# Editing a nanobody against a GIY-YIG domain-containing protein

The target, a GIY-YIG domain-containing protein from Actinomycetes: MTAPAGTVGTVYLIHFDRPYRHAAHYTGWTVDLDTRLAEHAAGRGARLLAVVQAAGIGWRLARTWPGTRSRERQIKKQGGASRFCPLCGVRPHAT

The starting nanobody, numbered sequentially along its chain: QVQLVESGGGLVQPGRSLRLSCAASGYTYGLGKMAWYRQAPGKQRELVASISILGRTDYADSVKGRFTISRDNGKNTVYLQMNSLKPEDTAVYYCNVRYTDYWGQGTQVTVSS

The predicted pose of the binder on its target:
């Protein structure tokens, strides 16, 4: 069984500086984002990010939402993360 | 590969203000918690302020109420607004990405009448 579904943490979106094969983003969930980012930078805790780093591809935190693991799964299931990513094509409105 | 460049230091009179900037270039991995440290001659380097990726801040007691740390994640830049400067604030100020070996070269702040 996973952690209780009502545990509120941070859903986060990572943007890859270049696509790796068909992937341009990683979505995760954590209760401590600063620590989790350090784990990712060390190549731990996410196979996709470890492979992306081994390929010499940089990455950065693009977006966060408060939420549960259920919200993380919903965002992953939707696909099309570039629509939610401010780094992929959302320019500041020139207005 | 990350280069941190501090700027904004200088010589100022007590009671005046300075704003430090730390810009990251050549960045490859997510910038998490960032911090400003300072080191005065003959003293150990000390943490001045830190800011998490989500904006939570912490300050050394000696600067609370006078210094404000902020960040612009779109520019990979962190700032330190230093108000009501005192002679004891004189130091070289360094920028750091916490949990990494990424440090800037430092910028000198001198507060003298």
């Amino acid at each position: 069984m996973t952690a209780p579904a009502g545990t509120v943490g941070t859903v986060y979106l990572i943007h890859f500086d270049r696509p790796y094969r068909h992937a341009a983003h990683y979505t995760g969930w954590t209760v401590d984002l600063d620590t989790r980012l350090a784990e990712h930078a060390a190549g731990r805790g996410a196979r996709l990010l470890a492979v992306v780093q081994a390929a010499g591809i940089g990455w950065r935190l693009a977006r966060t939402w408060p939420g549960t693991r259920s919200r993380e799964r919903q965002i992953k299931k939707q696909g099309g993360a570039s629509r939610f990513c401010p780094l992929c094509g959302v320019r500041p409105h020139a207005t | 590969q990350v280069q941190l460049v501090e700027s904004g230091g200088g010589l100022v009179q007590p009671g005046r203000s300075l704003r430090l900037s730390c810009a990251a270039s050549g960045y490859t991995y997510g910038l998490g918690k960032m911090a400003w440290y300072r080191q005065a001659p003959g003293k150990q380097r000390e943490l001045v302020a830190s800011i998490s990726i989500l904006g939570r801040t912490d300050y050394a007691d000696s600067v609370k109420g006078r210094f404000t740390i902020s960040r612009d994640n779109g520019k990979n830049t962190v700032y330190l607004q230093m108000n009501s400067l005192k002679p004891e604030d004189t130091a070289v100020y360094y920028c750091n990405v916490r949990y990494t070996d990424y440090w800037g070269q430092g910028t000198q702040v001198t507060v003298s009448s």

All structures and outcomes here are computed rather than measured, and real binding may differ.

## 1. G30N/S52N/L54A

What do three simultaneous edits across CDR1 and CDR2 do? The binder's Gly30 makes a backbone hydrogen bond with target Trp59, its Ser52 grazes target Asp34, and its Leu54 has no steady partner.

The calculation disfavors the variant. It yields no reliable pose, so we cannot inspect new contacts or single out an edit.

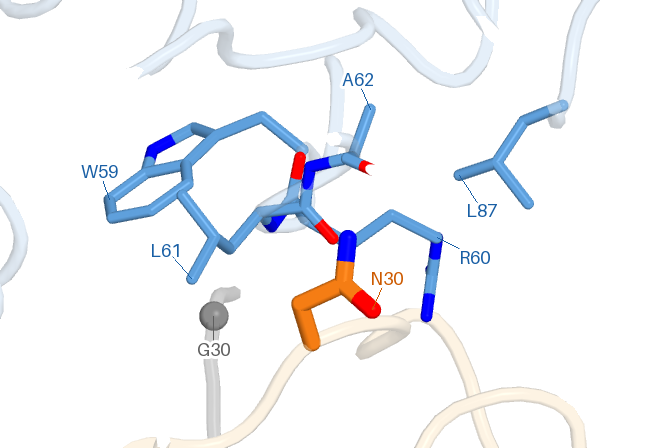
G30N laid onto the parent's pose near target Trp59, Arg60 and Leu61, with the old side chain gray, the new one orange and target residues blue. The close-ups each come from a single predicted structure, whose polar contacts are dashed; a bond that most other predictions lack is treated as absent in the text.

## 2. Y99R

How does arginine compare with tyrosine in CDR3? The binder's Tyr99 only brushes target Ala38.

This is a better predicted binder, and it becomes the parent. Arg99 lies against target Thr35 and hydrogen bonds to it. The long, flexible side chain probably helps by reaching a part of the helix that tyrosine left unused.

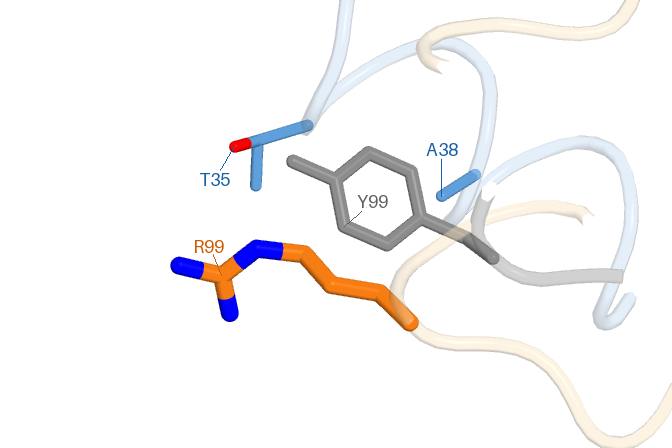
Y99R beside target Thr35 and Ala38.

## 3. G32H

What happens when a CDR1 glycine acquires a ring? The binder's Gly32 lightly touches target Asp34 and Leu37.

The variant is strongly disfavored, and no dependable pose emerges. There may be too little room for a side chain beside this helix, or the loop may need a backbone shape that comes easily only to glycine.

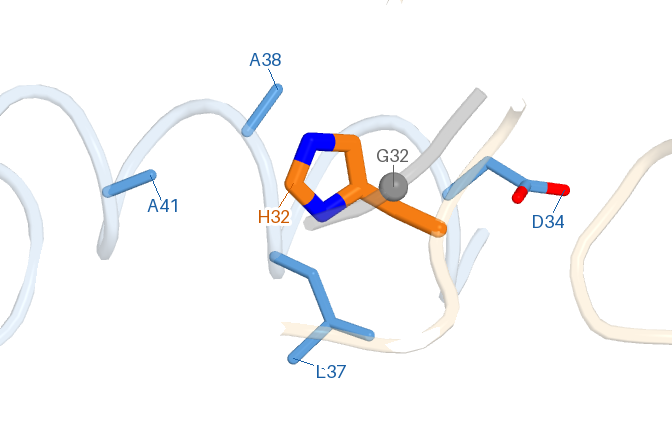
G32H with target Asp34, Leu37, Ala38 and Ala41.

## 4. Y102R

What does the same tyrosine-to-arginine edit do farther along CDR3? The binder's Tyr102 rests on target Ala41 and hydrogen bonds to its backbone.

Here the result is a poorer predicted binder. Arg102 finds no lasting contact, and the binder's Thr100 leaves target Ala38, although its Leu54 gains target Leu33. A flat ring plausibly covers the small, nonpolar alanine better than a mobile, charged chain does.

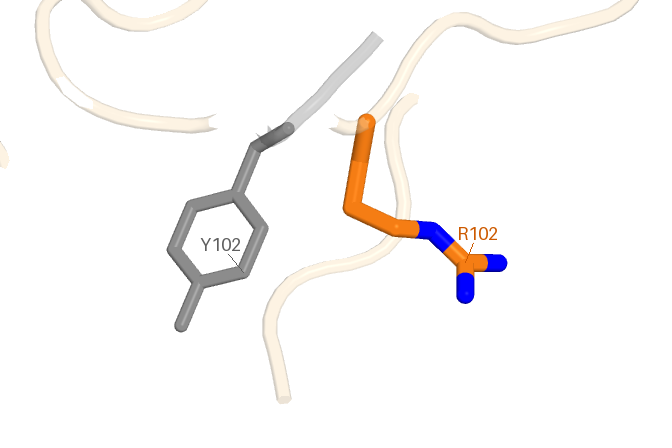
Y102R, with the old binder laid onto the new pose and no target residue close enough to draw.

## 5. Y29E

Which suits position 29 of CDR1, a ring or an acid? The binder's Tyr29 sits against target Gln53, Gly58 and Trp59.

The calculation disfavors the acid. Glu29 forms a backbone hydrogen bond with target Trp59 and a salt bridge with target Arg60, against which it also packs. The ring's broad contact is gone, however, and an exposed ion pair apparently does not make up for it.

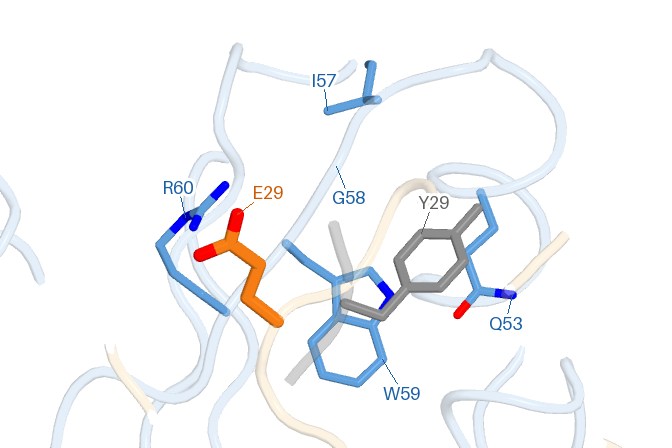
Y29E among target Gln53, Gly58, Trp59 and Arg60.

## 6. G30D/I53V/R99F

What comes of editing all three loops together? In the current parent, Gly30 skims target Leu37, Trp59, Arg60 and Leu61. The binder's Ile53 packs against target Leu33, Asp34, Leu37 and Leu61, with a backbone hydrogen bond to Asp34, while its Arg99 engages target Thr35.

The combination is favored, and all three edits are carried forward. Asp30 lies along target Arg60 in a salt bridge and hydrogen bonds to the backbones of target Trp59 and Leu61. Val53 keeps the three leucines and the backbone bond, and Phe99 covers target Asp34 and Thr35.

Elsewhere, the binder's Thr28 gains a backbone hydrogen bond to target Arg60 and its Leu54 meets target Leu33, while its Tyr102 loses the bond to target Ala41. The network around Asp30 is an attractive explanation, but this variant alone cannot divide the credit.

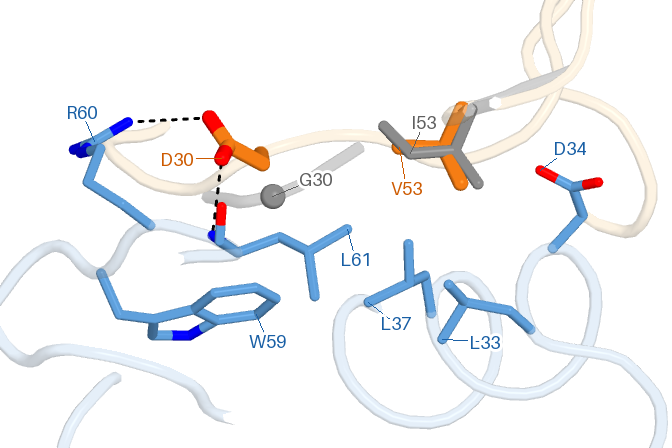
I53V and G30D with target Leu33, Asp34, Leu37, Trp59, Arg60 and Leu61.

## 7. S52K

What does a positive charge do near a target acid? The binder's Ser52, in CDR2, makes only glancing contact with target Asp34.

Predicted binding is about the same, so serine stays. Lys52 and the neighboring Val53 both pack against target Asp34, but no salt bridge appears. Bringing opposite charges close does not ensure that they pair.

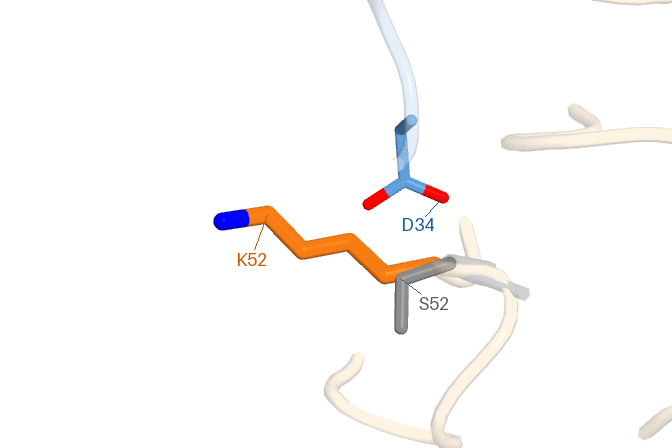
S52K next to target Asp34.

## 8. D30N

How do an acid and its neutral amide compare? The binder's Asp30 pairs with target Arg60 and bonds to the backbones of target Trp59 and Leu61.

The amide makes a poorer predicted binder. Asn30 retains only the bond to Leu61. Because the two side chains are nearly the same size, this points to the charge: the salt bridge probably helps hold the loop where its backbone can also pair with the target strand.

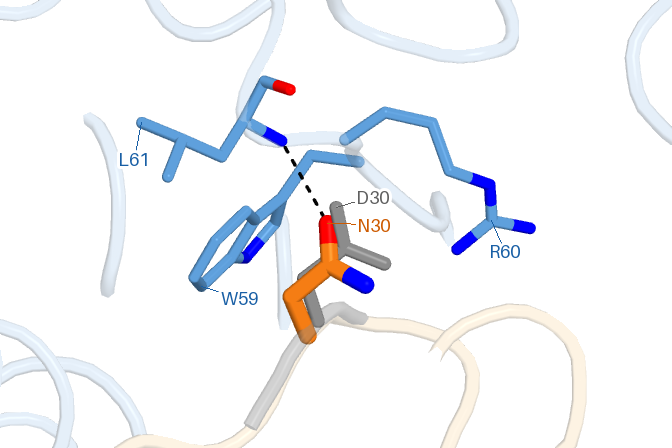
D30N beside target Trp59, Arg60 and Leu61.

## 9. K33P/V53D/F99Y

How does the interface respond to three edits around target Asp34? The binder's Lys33 and Val53 each make a backbone hydrogen bond to it, and Lys33 and Phe99 pack against it. Val53 also touches the three target leucines, and Phe99 touches target Thr35.

The calculation strongly disfavors this variant and cannot place it with confidence. Proline has no backbone NH to donate, and Asp53 would bring a charge to a nonpolar patch beside another acid. Either could be harmful, though no edit is isolated.

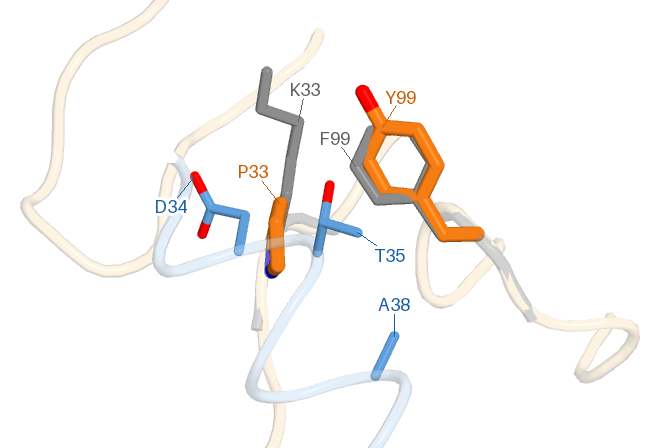
F99Y and K33P laid onto the parent's pose near target Asp34, Thr35 and Ala38.

## 10. L31M

What follows from exchanging one nonpolar side chain for another in CDR1? The binder's Leu31 just reaches target Leu37.

The variant is disfavored. Met31 has no steady target contact, and the adjacent Asp30 loses its salt bridge with target Arg60. Leucine may therefore matter mainly by shaping the loop that presents its neighbor.

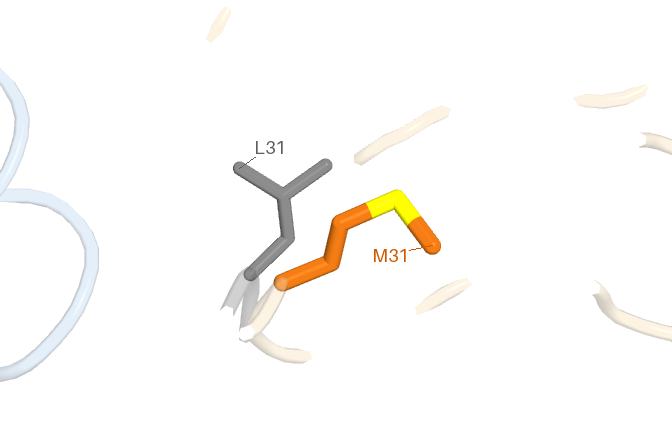
L31M, with no target residue near enough to draw.

## 11. T28L

What does a larger, nonpolar side chain do at position 28 of CDR1? The binder's Thr28 makes backbone hydrogen bonds with target Trp59 and Arg60.

The calculation rates the two about equally, and threonine is retained. Leu28 makes both of the same bonds, as we might expect when the contact runs through the main chain.

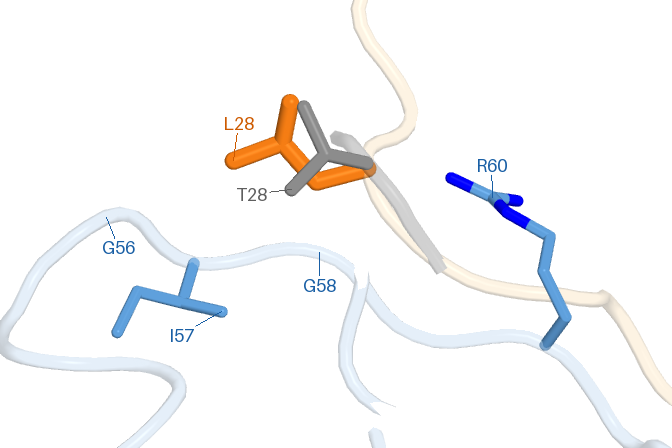
T28L near target Gly56, Ile57, Gly58 and Arg60.

## 12. S52Y

How does an aromatic ring fare at position 52? The parent's serine there barely reaches target Asp34.

It gives a poorer predicted binder. Tyr52 and Val53 pack against target Asp34 and the binder's Arg98 bonds to target Thr35, but its Phe99 shifts from Thr35 to target Ala41. The rigid ring may nudge the binder into a less suitable fit, despite the added contacts.

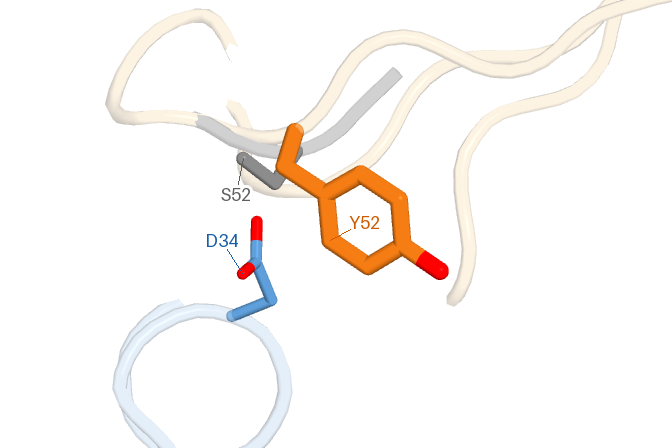
S52Y next to target Asp34.

## 13. S52T

And what about adding just a methyl group? Again we begin from the binder's Ser52, at the fringe of target Asp34.

Predicted binding is essentially unchanged, and the parent keeps serine. Thr52 packs against Asp34, as lysine and tyrosine did. None of the three improves the prediction, so this contact seems to offer little.

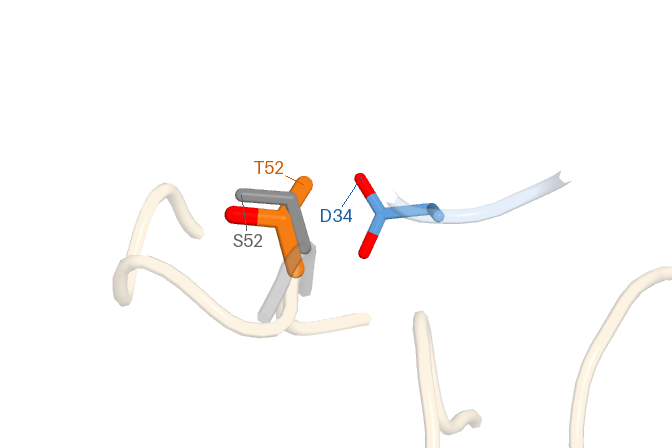
S52T next to target Asp34.

## 14. Y29F/G32N/Y102D

What happens when two tyrosines and a glycine change together? The binder's Tyr29 now lies against target Ala41, Gln53 and Trp59. Its Gly32 grazes target Asp34 and Leu37, and its Tyr102 grazes target Ala41.

This is a much poorer predicted binder, with no trustworthy pose. G32N is a reasonable suspect, since histidine at that position was very damaging by itself, but the other two edits may contribute.

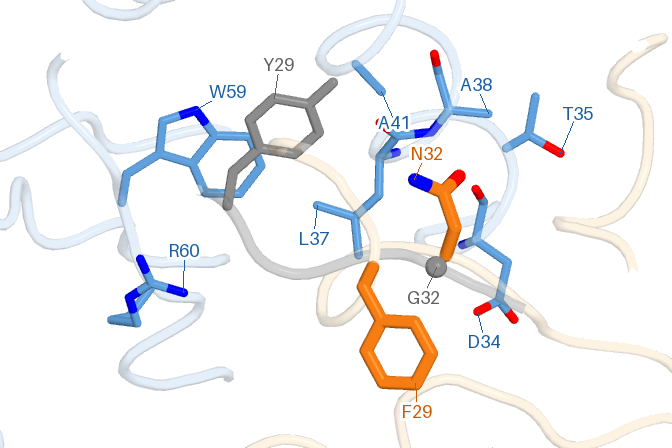
Y29F and G32N laid onto the parent's pose near target Asp34, Leu37, Ala41 and Trp59.

## 15. L54S

What does a small polar residue do at position 54 of CDR2? The binder's Leu54 has a single partner, target Leu33.

The calculation strongly disfavors the edit and finds no convincing pose. Leucine probably shields the edge of the target's nonpolar patch, which serine cannot do. Alanine here was also part of a disfavored variant, consistent with a need for nonpolar bulk.

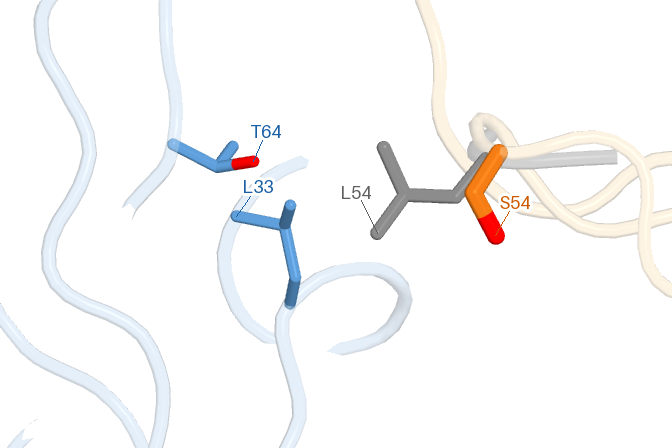
L54S laid onto the parent's pose near target Leu33 and Thr64.

## 16. T28N/V53G/F99L

How does another set of edits spanning the three loops fare? The binder's Thr28 bonds through its backbone to target Trp59 and Arg60. Its Val53 contacts target Leu33, Asp34, Leu37 and Leu61, and its Phe99 covers target Asp34 and Thr35.

Predicted binding is far poorer, and the pose is unresolved. Glycine would leave the leucine patch uncovered and loosen CDR2, a plausible cause that we cannot separate from the other edits.

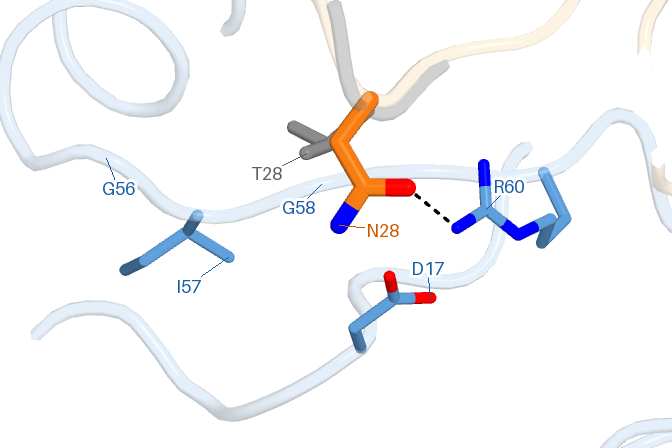
T28N near target Asp17, Ile57, Gly58 and Arg60.

## 17. Y27V

What is the effect of shrinking a residue at the start of CDR1? The binder's Tyr27 has no steady contact with the target.

The variant is favored by the calculation and becomes the parent. Val27 has no steady contact either, so the contacts do not explain the gain. An effect on the loop's shape is possible.

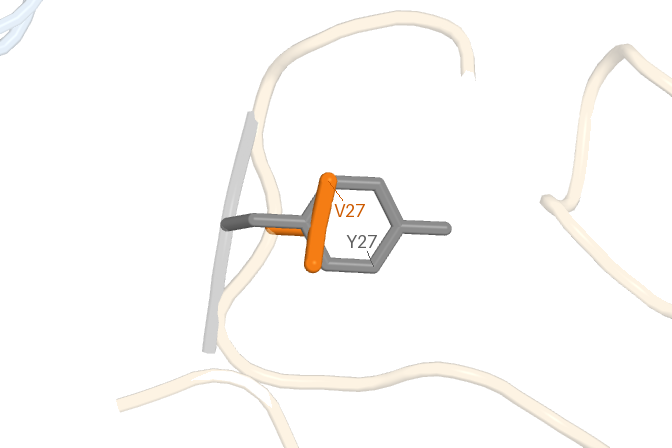
Y27V, with no target residue within drawing range.

## 18. Y29W/L31I/T57A

What does a larger ring do alongside two modest edits? The binder's Tyr29 packs against target Ala41, Gln53 and Trp59 and hydrogen bonds to the Ala41 backbone. Its Leu31 brushes target Leu37, while its Thr57, in CDR2, has no steady partner.

The calculation disfavors the set. Trp29 keeps its packing with Ala41 and Trp59 but loses Gln53 and the hydrogen bond, and neither Ile31 nor Ala57 holds a contact. The missing tyrosine hydroxyl may matter, but so may the loss of Leu31.

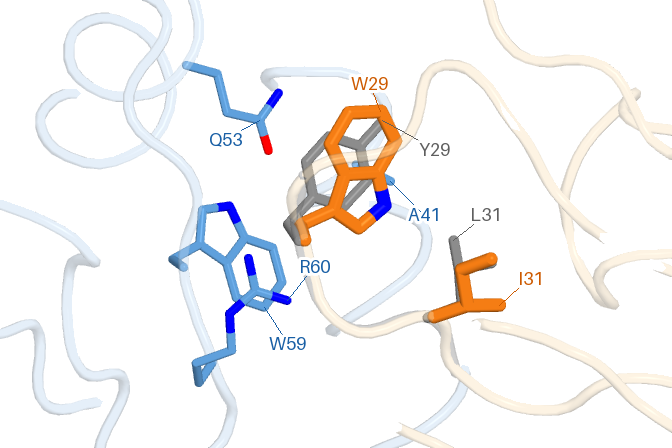
Y29W and L31I with target Ala41, Gln53, Trp59 and Arg60.

## 19. T28W/Y29D/D30N

What if the acid moves one place along CDR1, with a tryptophan before it? The binder's Thr28 and Asp30 pair with the target strand at Trp59 to Leu61, including the salt bridge from Asp30 to Arg60. Between them, its Tyr29 contacts target Ala41, Gln53 and Trp59.

The variant is a far poorer predicted binder and has no reliable pose. An acid at 29 and asparagine at 30 were each disfavored alone, so their combination probably contributes. The role of Trp28 is unknown.

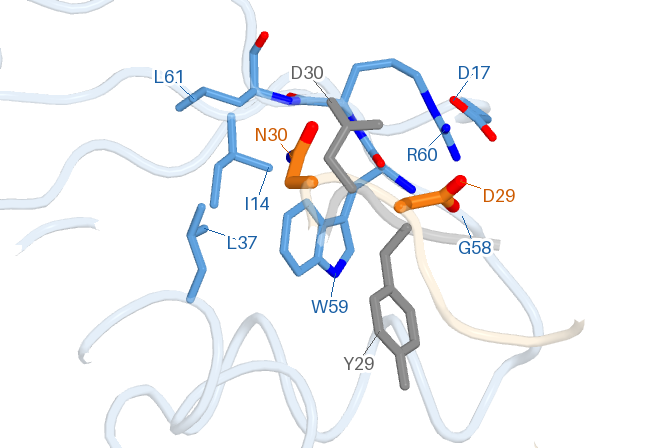
Y29D and D30N laid onto the parent's pose near target Gly58, Trp59, Arg60 and Leu61.

## What does this target want from a binder?

The best design is variant 17, which carries Y27V/G30D/I53V/Y99F relative to the start. It is a far better predicted binder than the starting nanobody, though its modelled interface is only moderately confident.

Its sequence: QVQLVESGGGLVQPGRSLRLSCAASGVTYDLGKMAWYRQAPGKQRELVASISVLGRTDYADSVKGRFTISRDNGKNTVYLQMNSLKPEDTAVYYCNVRFTDYWGQGTQVTVSS

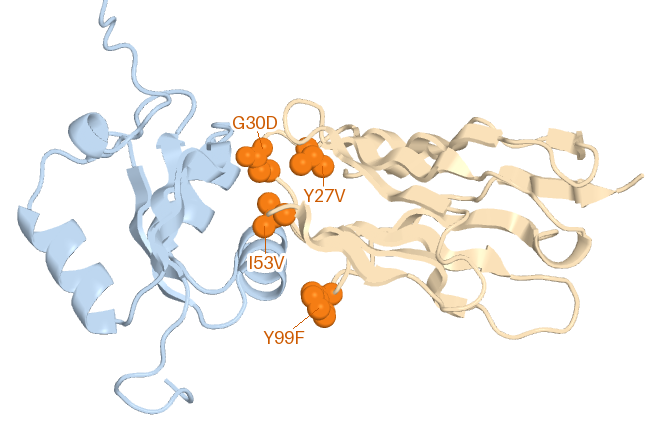
The final complex, with the target pale blue, the binder pale orange and side chains that differ from the start as orange spheres.

Along the target's Trp59 to Leu61 strand, the predictions favor backbone pairing by binder residues 28 and 30, with aspartate at 30 to meet target Arg60. Position 28 accepts threonine or leucine. Tyrosine is preferred at 29, covering target Ala41, Gln53 and Trp59. Valine at 27, leucine at 31 and glycine at 32 are favored despite little or no direct contact.

On the neighboring helix, the predictions favor nonpolar side chains at binder positions 53 and 54, over the patch formed by target Leu33, Leu37 and Leu61. The binder's Lys33 and Val53 make backbone bonds to target Asp34, and its Thr100 rests on target Ala38. At 99, arginine and phenylalanine both reach target Thr35 in favored designs.

The predictions argue against neutralizing the binder's Asp30, trading its Tyr29 for an acid, enlarging its Gly32 or making its Leu54 small and polar. They also disfavor tyrosine at binder position 52 and arginine at 102. A new contact counts for little if it displaces those that already hold the loops against the strand and helix.